# Shaping a nanobody against HypA

HypA is a hydrogenase maturation factor, a protein that helps deliver nickel to hydrogenases. The target here comes from Acidobacteriaceae, and its sequence may represent a single domain.

Target sequence: MHEVGIANAILEAAQTEVARLAGTRLTRVGVRIGVLSGVDIDALEFALAALRKGTELEKIDVELQKCPRRNRCAKCGCEFETDLYSEPCPSCANEQVQLIGGEELELAFVEVDEA

Starting nanobody: QVQLQESGGGLVQAGGSLRLSCAASGSKLGINIMGWYRQAPGKQRELVAAIESTGVEVYANSVKGRFTISRDNAANTVYLQMNSLKPEDTAVYYCNVVASVGDEEEKEYWGQGTQVTVSS

The site combines a helix bearing Glu17 and Arg20, the adjoining Leu21, and an exposed strand from Leu107 to Glu114. The nanobody's CDR2 loop lies along this strand, with CDR1 near the helix. Numbering is sequential along each chain and follows no antibody scheme.

All structures and effects described here come from a prediction model, and no binding was measured. Each design is built on and compared with the baseline, the best design so far. Substitutions are always in the nanobody.

## Facing the helix

What does Glu52Asn do in CDR2? The glutamate forms a salt bridge with the target's Arg20 while resting against the similarly charged Glu17. The substitution is predicted to impair binding severely, and the nanobody can no longer be placed reliably. Losing the salt bridge with nothing to compensate may contribute, but there are no dependable contacts to confirm this.

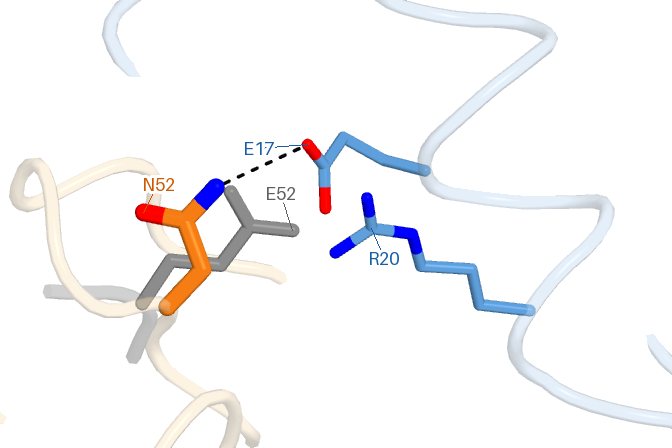
Glu52Asn beside Glu17 and Arg20, with the old side chain gray, the new one orange and target residues blue. These views use one predicted model apiece and draw its polar contacts as dashes; the text counts only contacts that most of the models share.

How does Ile33Val fare in CDR1, where isoleucine leans on the target's Arg20? It is predicted to be neutral, and the baseline stays. Valine makes no consistent contact with the target, suggesting that the isoleucine's contact adds little.

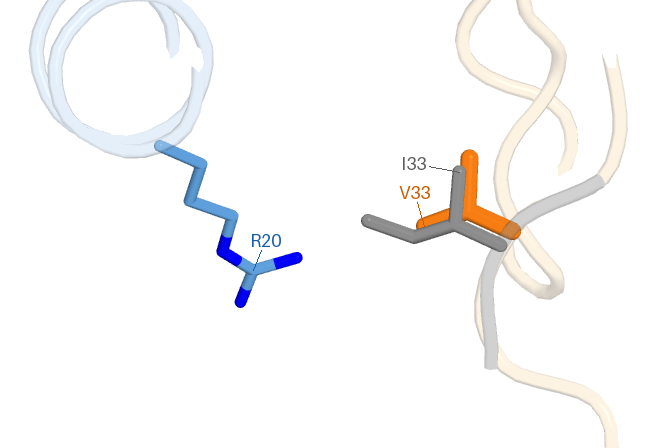
Ile33Val and the target's Arg20.

## Along the strand and its surroundings

What follows from Tyr59Ile? The backbone of this CDR2 residue hydrogen-bonds to the backbones of the target's Val110 and Val112. Predicted binding is improved, and this design becomes the baseline. The backbone pairing persists, and the nanobody's Asn61 gains hydrogen bonds to the target's Asp113 and Val112 backbone. Isoleucine branches at its beta carbon and favors an extended chain, which may help the strands align.

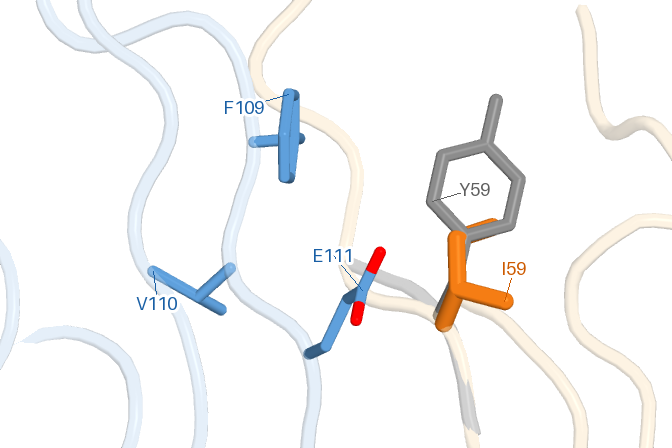
Tyr59Ile beside the target's Phe109, Val110 and Glu111.

What happens when Glu52Tyr, Gly55His, Val58Tyr and Ile59Leu arrive together in CDR2? On the target, Glu52 meets Glu17 and Arg20, Gly55 grazes Ala108, Val58 nestles against Leu21, Val110 and Val112, and Ile59 pairs with the strand. The design ranks far worse, with no trustworthy placement. Three new rings could crowd the interface, though no single substitution can be blamed.

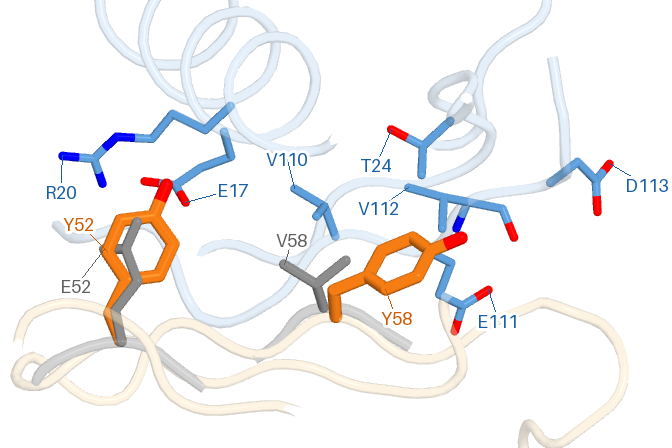
Glu52Tyr and Val58Tyr, laid onto the baseline's pose, near target residues including Glu17, Arg20, Val110 and Val112.

What is the effect of Ile59Trp, at the residue whose backbone pairs with the target's Val110 and Val112? It is predicted to be deleterious. Tryptophan keeps the pairing and adds contact with the target's Glu111, but the nanobody's Asn61 loses a hydrogen bond to the Val112 backbone and its close fit against Asp113. As with tyrosine, a large ring here may unsettle the residues further along.

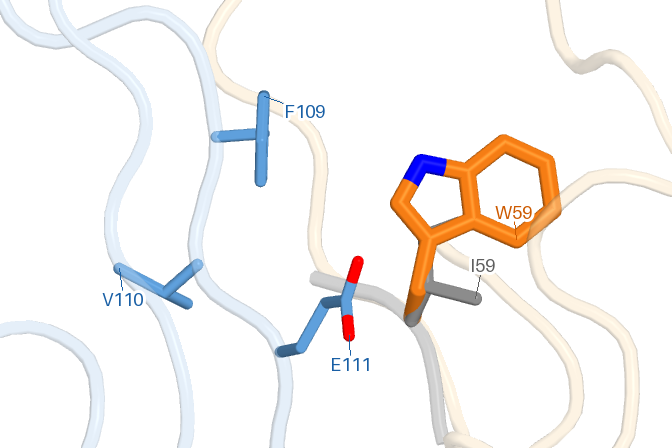
Ile59Trp beside the target's Phe109, Val110 and Glu111.

How does Val58Ile affect the hydrophobic contact with the target's Leu21, Val110 and Val112? Predicted binding is essentially unchanged, so valine stays. Isoleucine reaches the same residues, while the nanobody's Val56 slips away from the target's Glu17. The patch seems to accommodate an extra carbon without rewarding it.

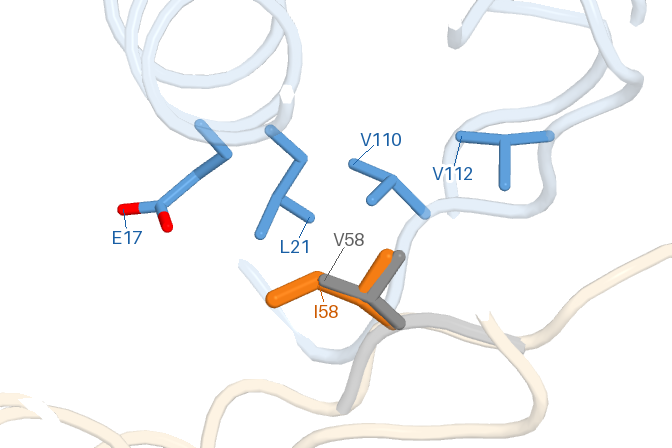
Val58Ile among the target's Glu17, Leu21, Val110 and Val112.

## Where CDR1 and CDR2 meet the target

What does Ile33Val do now that the baseline carries Ile59? Ile33 still lies against the target's Arg20. The substitution is again predicted to be neutral and is not kept. Valine only brushes Arg20, further evidence that close contact between these two positions is dispensable.

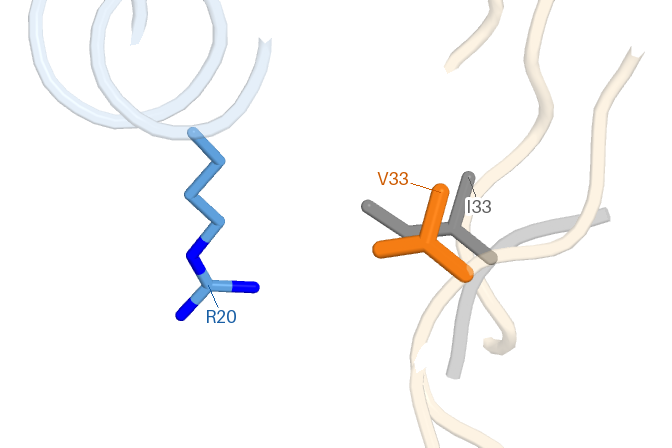
Ile33Val next to the target's Arg20.

What comes of combining Asn32Ser, Val56Asn, Glu57Tyr and Ile59Leu? Asn32 in CDR1 skims the target's Arg20, and Val56 in CDR2 touches Glu17 and Leu107. Glu57 pairs through its backbone with Ala108 and Val110, as Ile59 does with Val110 and Val112. Predicted binding is sharply reduced, and the model finds no convincing arrangement. Replacing two beta-branched residues may weaken the strand pairing, but the individual effects cannot be separated.

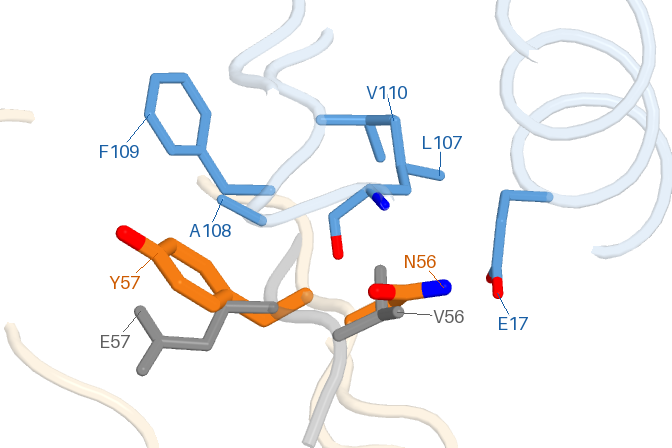
Val56Asn and Glu57Tyr beside the target's Glu17 and Leu107 through Val110.

What about Ile33Asn, which puts a polar amide where isoleucine meets the target's Arg20? This design is far inferior by the score, and its position on the target is uncertain. Since valine gives up most of that contact harmlessly, the likelier explanation is that a short polar side chain suits the local surroundings poorly, perhaps within the nanobody itself.

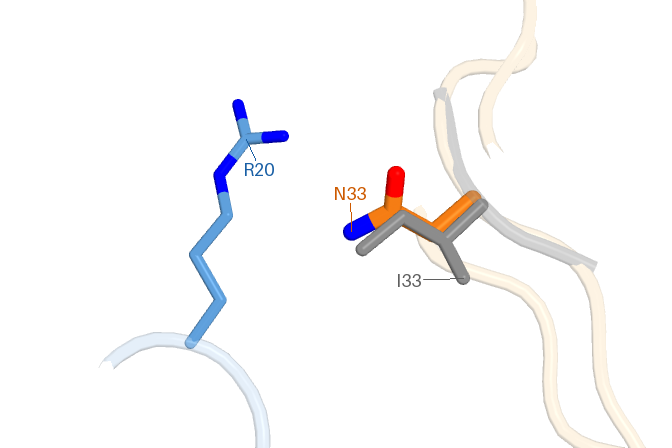
Ile33Asn, laid onto the baseline's pose, near the target's Arg20.

How do Asn32Thr, Glu52Tyr, Val56Arg and Ile59Leu fare as a set? Asn32 lightly touches the target's Arg20, Glu52 forms a salt bridge with it, Val56 contacts Glu17 and Leu107, and Ile59 pairs with the strand. The set is predicted to be strongly deleterious, leaving no reliable complex. Extra bulk at 52 and 56 is one possible cause. Ile59Leu is also common to all three combinations so far, but has not been tested alone.

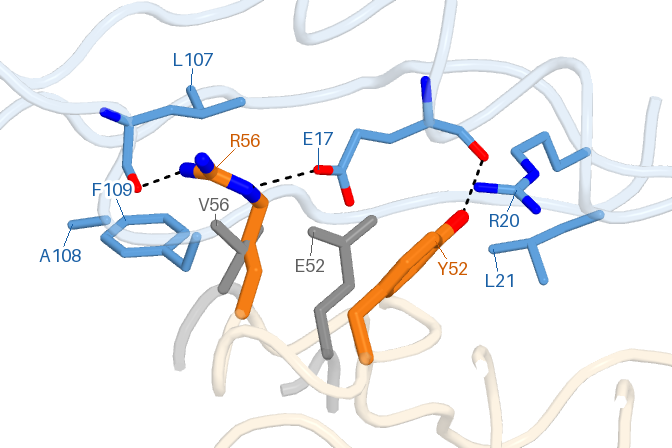
Val56Arg and Glu52Tyr near target residues including Glu17, Arg20, Leu21 and Leu107.

What does Glu57Ser change, given that this residue's backbone bonds to the target's Ala108 and Val110? The design ranks worse. Those bonds survive, the nanobody's Asn61 gains contact with the target's Thr27 and Val112, and its Lys64 moves away from the similarly charged Arg28. These apparently favorable shifts do not explain the result. Serine may simply be too small to support the strand pairing.

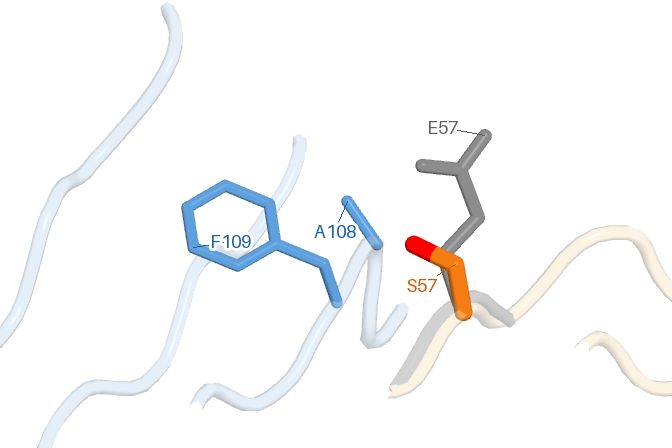
Glu57Ser beside the target's Ala108 and Phe109.

What is the effect of Asn32Leu, at a CDR1 position just within reach of the target's Arg20? Predicted binding is unchanged, and the baseline stands. Leucine remains equally peripheral, although the nanobody's Ile59 gains contact with the target's Glu111. Position 32 probably contributes little directly.

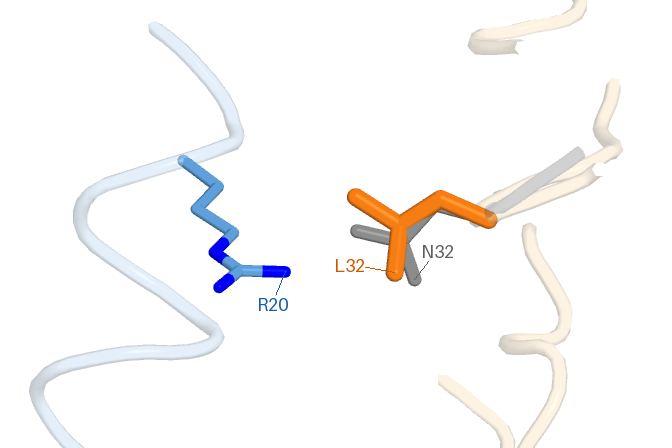
Asn32Leu and the target's Arg20.

How does Glu57Phe fare, placing a ring on the backbone that pairs with the target's Ala108 and Val110? It is predicted to impair binding. The pairing holds, and the ring lies against the target's Phe109. The nanobody's Leu47 and Ile59 gain contact with Leu21 and Glu111 respectively, while its Val56 loses Glu17. A rigid ring may shift the loop enough to outweigh the added contacts.

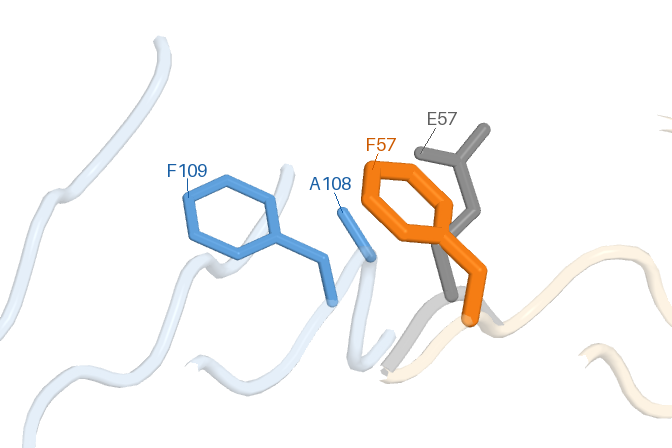
Glu57Phe beside the target's Ala108 and Phe109.

What happens with Ile33Arg, which replaces the isoleucine against the target's Arg20 with a long, positively charged residue? The design is superior by the score and becomes the baseline. Arginine only grazes the target's Arg20 and Leu21. The nanobody's Glu57 gains contact with Phe109, while its Asn61 loses a hydrogen bond to the Val112 backbone. The contacts offer no clear explanation, though arginine's long hydrocarbon stem may supply nonpolar surface that asparagine lacks.

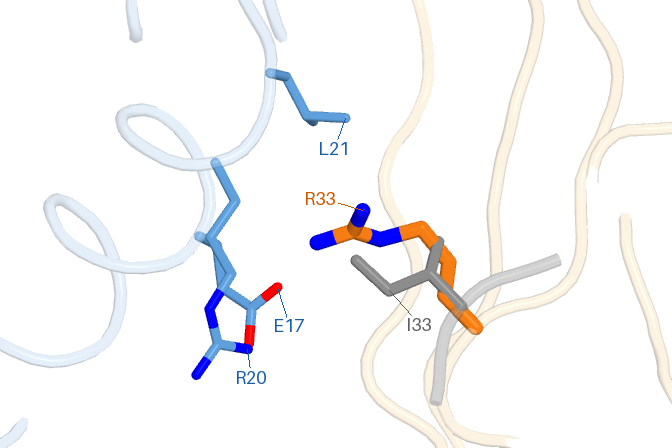
Ile33Arg near the target's Glu17, Arg20 and Leu21.

## Between helix and strand

What does Val56Trp do where valine sits against the target's Glu17 and Leu107? Predicted binding is greatly reduced. Tryptophan keeps both contacts and also reaches Ala108 and Val110, and the nanobody's Glu46, Leu47 and Ile59 gain contacts too. However, its Glu52 loses both Glu17 and the salt bridge to Arg20, and its Glu57 leaves Phe109. The ring probably wedges the loop out of position.

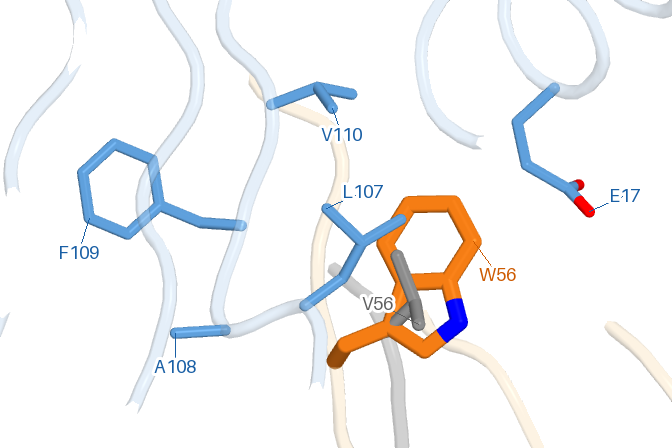
Val56Trp among the target's Glu17 and Leu107 through Val110.

And Glu52Trp, which replaces the residue touching the target's Glu17 and forming a salt bridge with Arg20? It ranks far worse. Tryptophan lies against both residues and hydrogen-bonds to Glu17, and the nanobody's Ile59 picks up Glu111. Yet the salt bridge is gone, Val56 loses the target's Glu17, and Glu57 loses Phe109. Here too, bulk seems to displace neighboring residues.

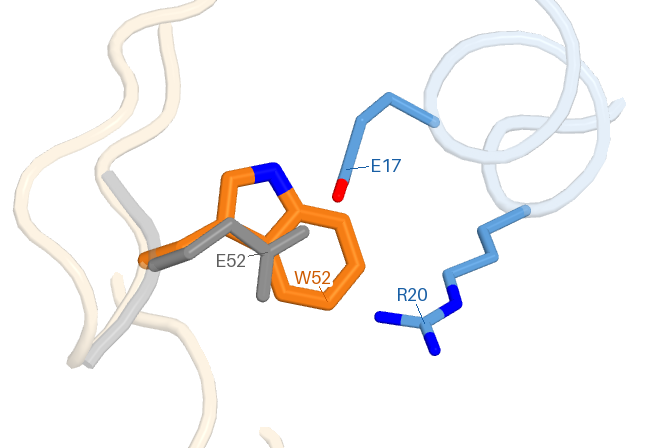
Glu52Trp beside the target's Glu17 and Arg20.

What results from Asn32Lys, Glu52Pro, Glu57Leu and Val58Ile together? Asn32 has no lasting target contact, and Glu52 meets Glu17 and Arg20. Glu57 pairs with Ala108 and Val110 and touches Phe109, while Val58 covers Leu21, Val110 and Val112. The combination is predicted to improve binding, and all four substitutions enter the baseline.

Lys32 stays clear of the target, and Leu57 and Ile58 retain their predecessors' contacts. Pro52 rests on Glu17 with no salt bridge to Arg20, so that bridge is not essential in this setting. The nanobody's Thr54 gains a hydrogen bond to Glu17, and its Val56 reaches Phe109. Removing a negative charge near Glu17, stiffening the loop and setting leucine against Phe109 could each help, but none can be credited alone.

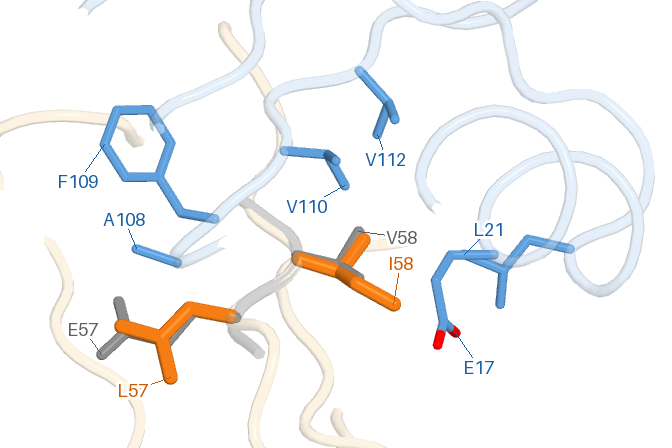
Val58Ile and Glu57Leu near the target's Glu17, Leu21, Ala108, Phe109, Val110 and Val112.

What does Arg33Leu do, now that the arginine lies against the target's Leu21? It is predicted to be neutral, so arginine stays. Leucine makes only glancing contact with Leu21, suggesting that neither a positive charge nor a close fit is required here.

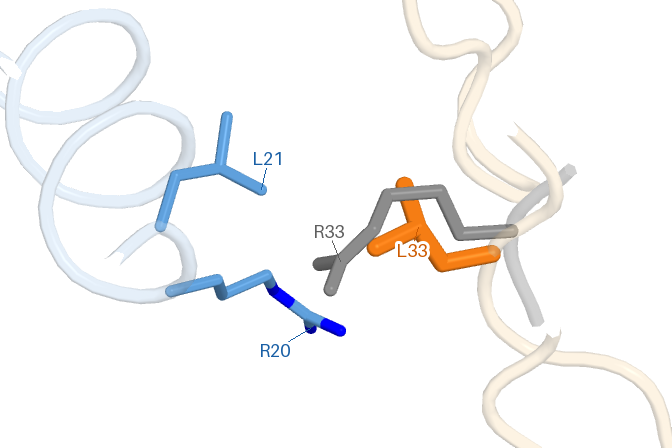
Arg33Leu near the target's Arg20 and Leu21.

## The whole interface

The best design carries Asn32Lys, Ile33Arg, Glu52Pro, Glu57Leu, Val58Ile and Tyr59Ile. It ranks far better than the starting nanobody, and its interface is predicted with confidence.

Final nanobody: QVQLQESGGGLVQAGGSLRLSCAASGSKLGIKRMGWYRQAPGKQRELVAAIPSTGVLIIANSVKGRFTISRDNAANTVYLQMNSLKPEDTAVYYCNVVASVGDEEEKEYWGQGTQVTVSS

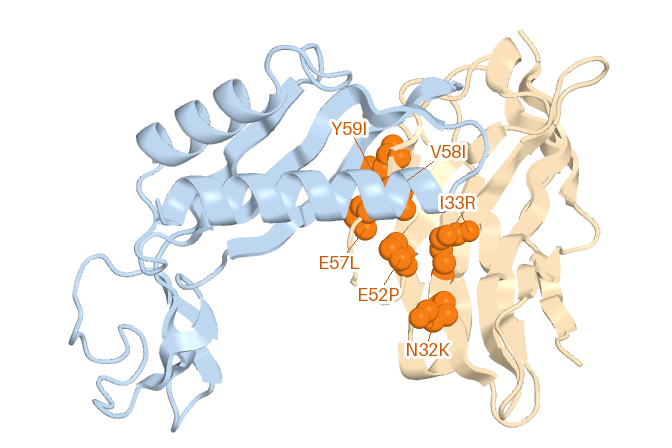
The final complex, with the target pale blue, the nanobody pale orange and side chains that differ from the start shown as orange spheres.

The predictions favor a binder that extends the target's sheet, with backbone hydrogen bonds from nanobody positions 57, 59 and 61 to the target's Ala108, Val110 and Val112. Medium-sized aliphatic side chains suit this stretch: valine at 56 against Leu107 and Phe109, valine or isoleucine at 58 against Leu21, Val110 and Val112, and isoleucine at 59. Leucine at 57, beside Phe109, is supported only as part of a combination.

Polar contacts flank this core. The nanobody's Thr54 hydrogen-bonds to the target's Glu17, Asn61 bonds to Thr27 and Asp113, and Lys64 forms a salt bridge with Glu111, though none of these positions was varied. At 52, the predictions favor glutamate or, within the final combination, proline. Position 33 does well with arginine or an aliphatic residue, while 32 appears permissive.

The predictions disfavor asparagine at 33 or 52, serine at 57, and large aromatic rings at 52, 56, 57 or 59. Those rings can add contacts and still lower predicted binding, so this target seems to reward a well-seated CDR2 loop more than extra bulk.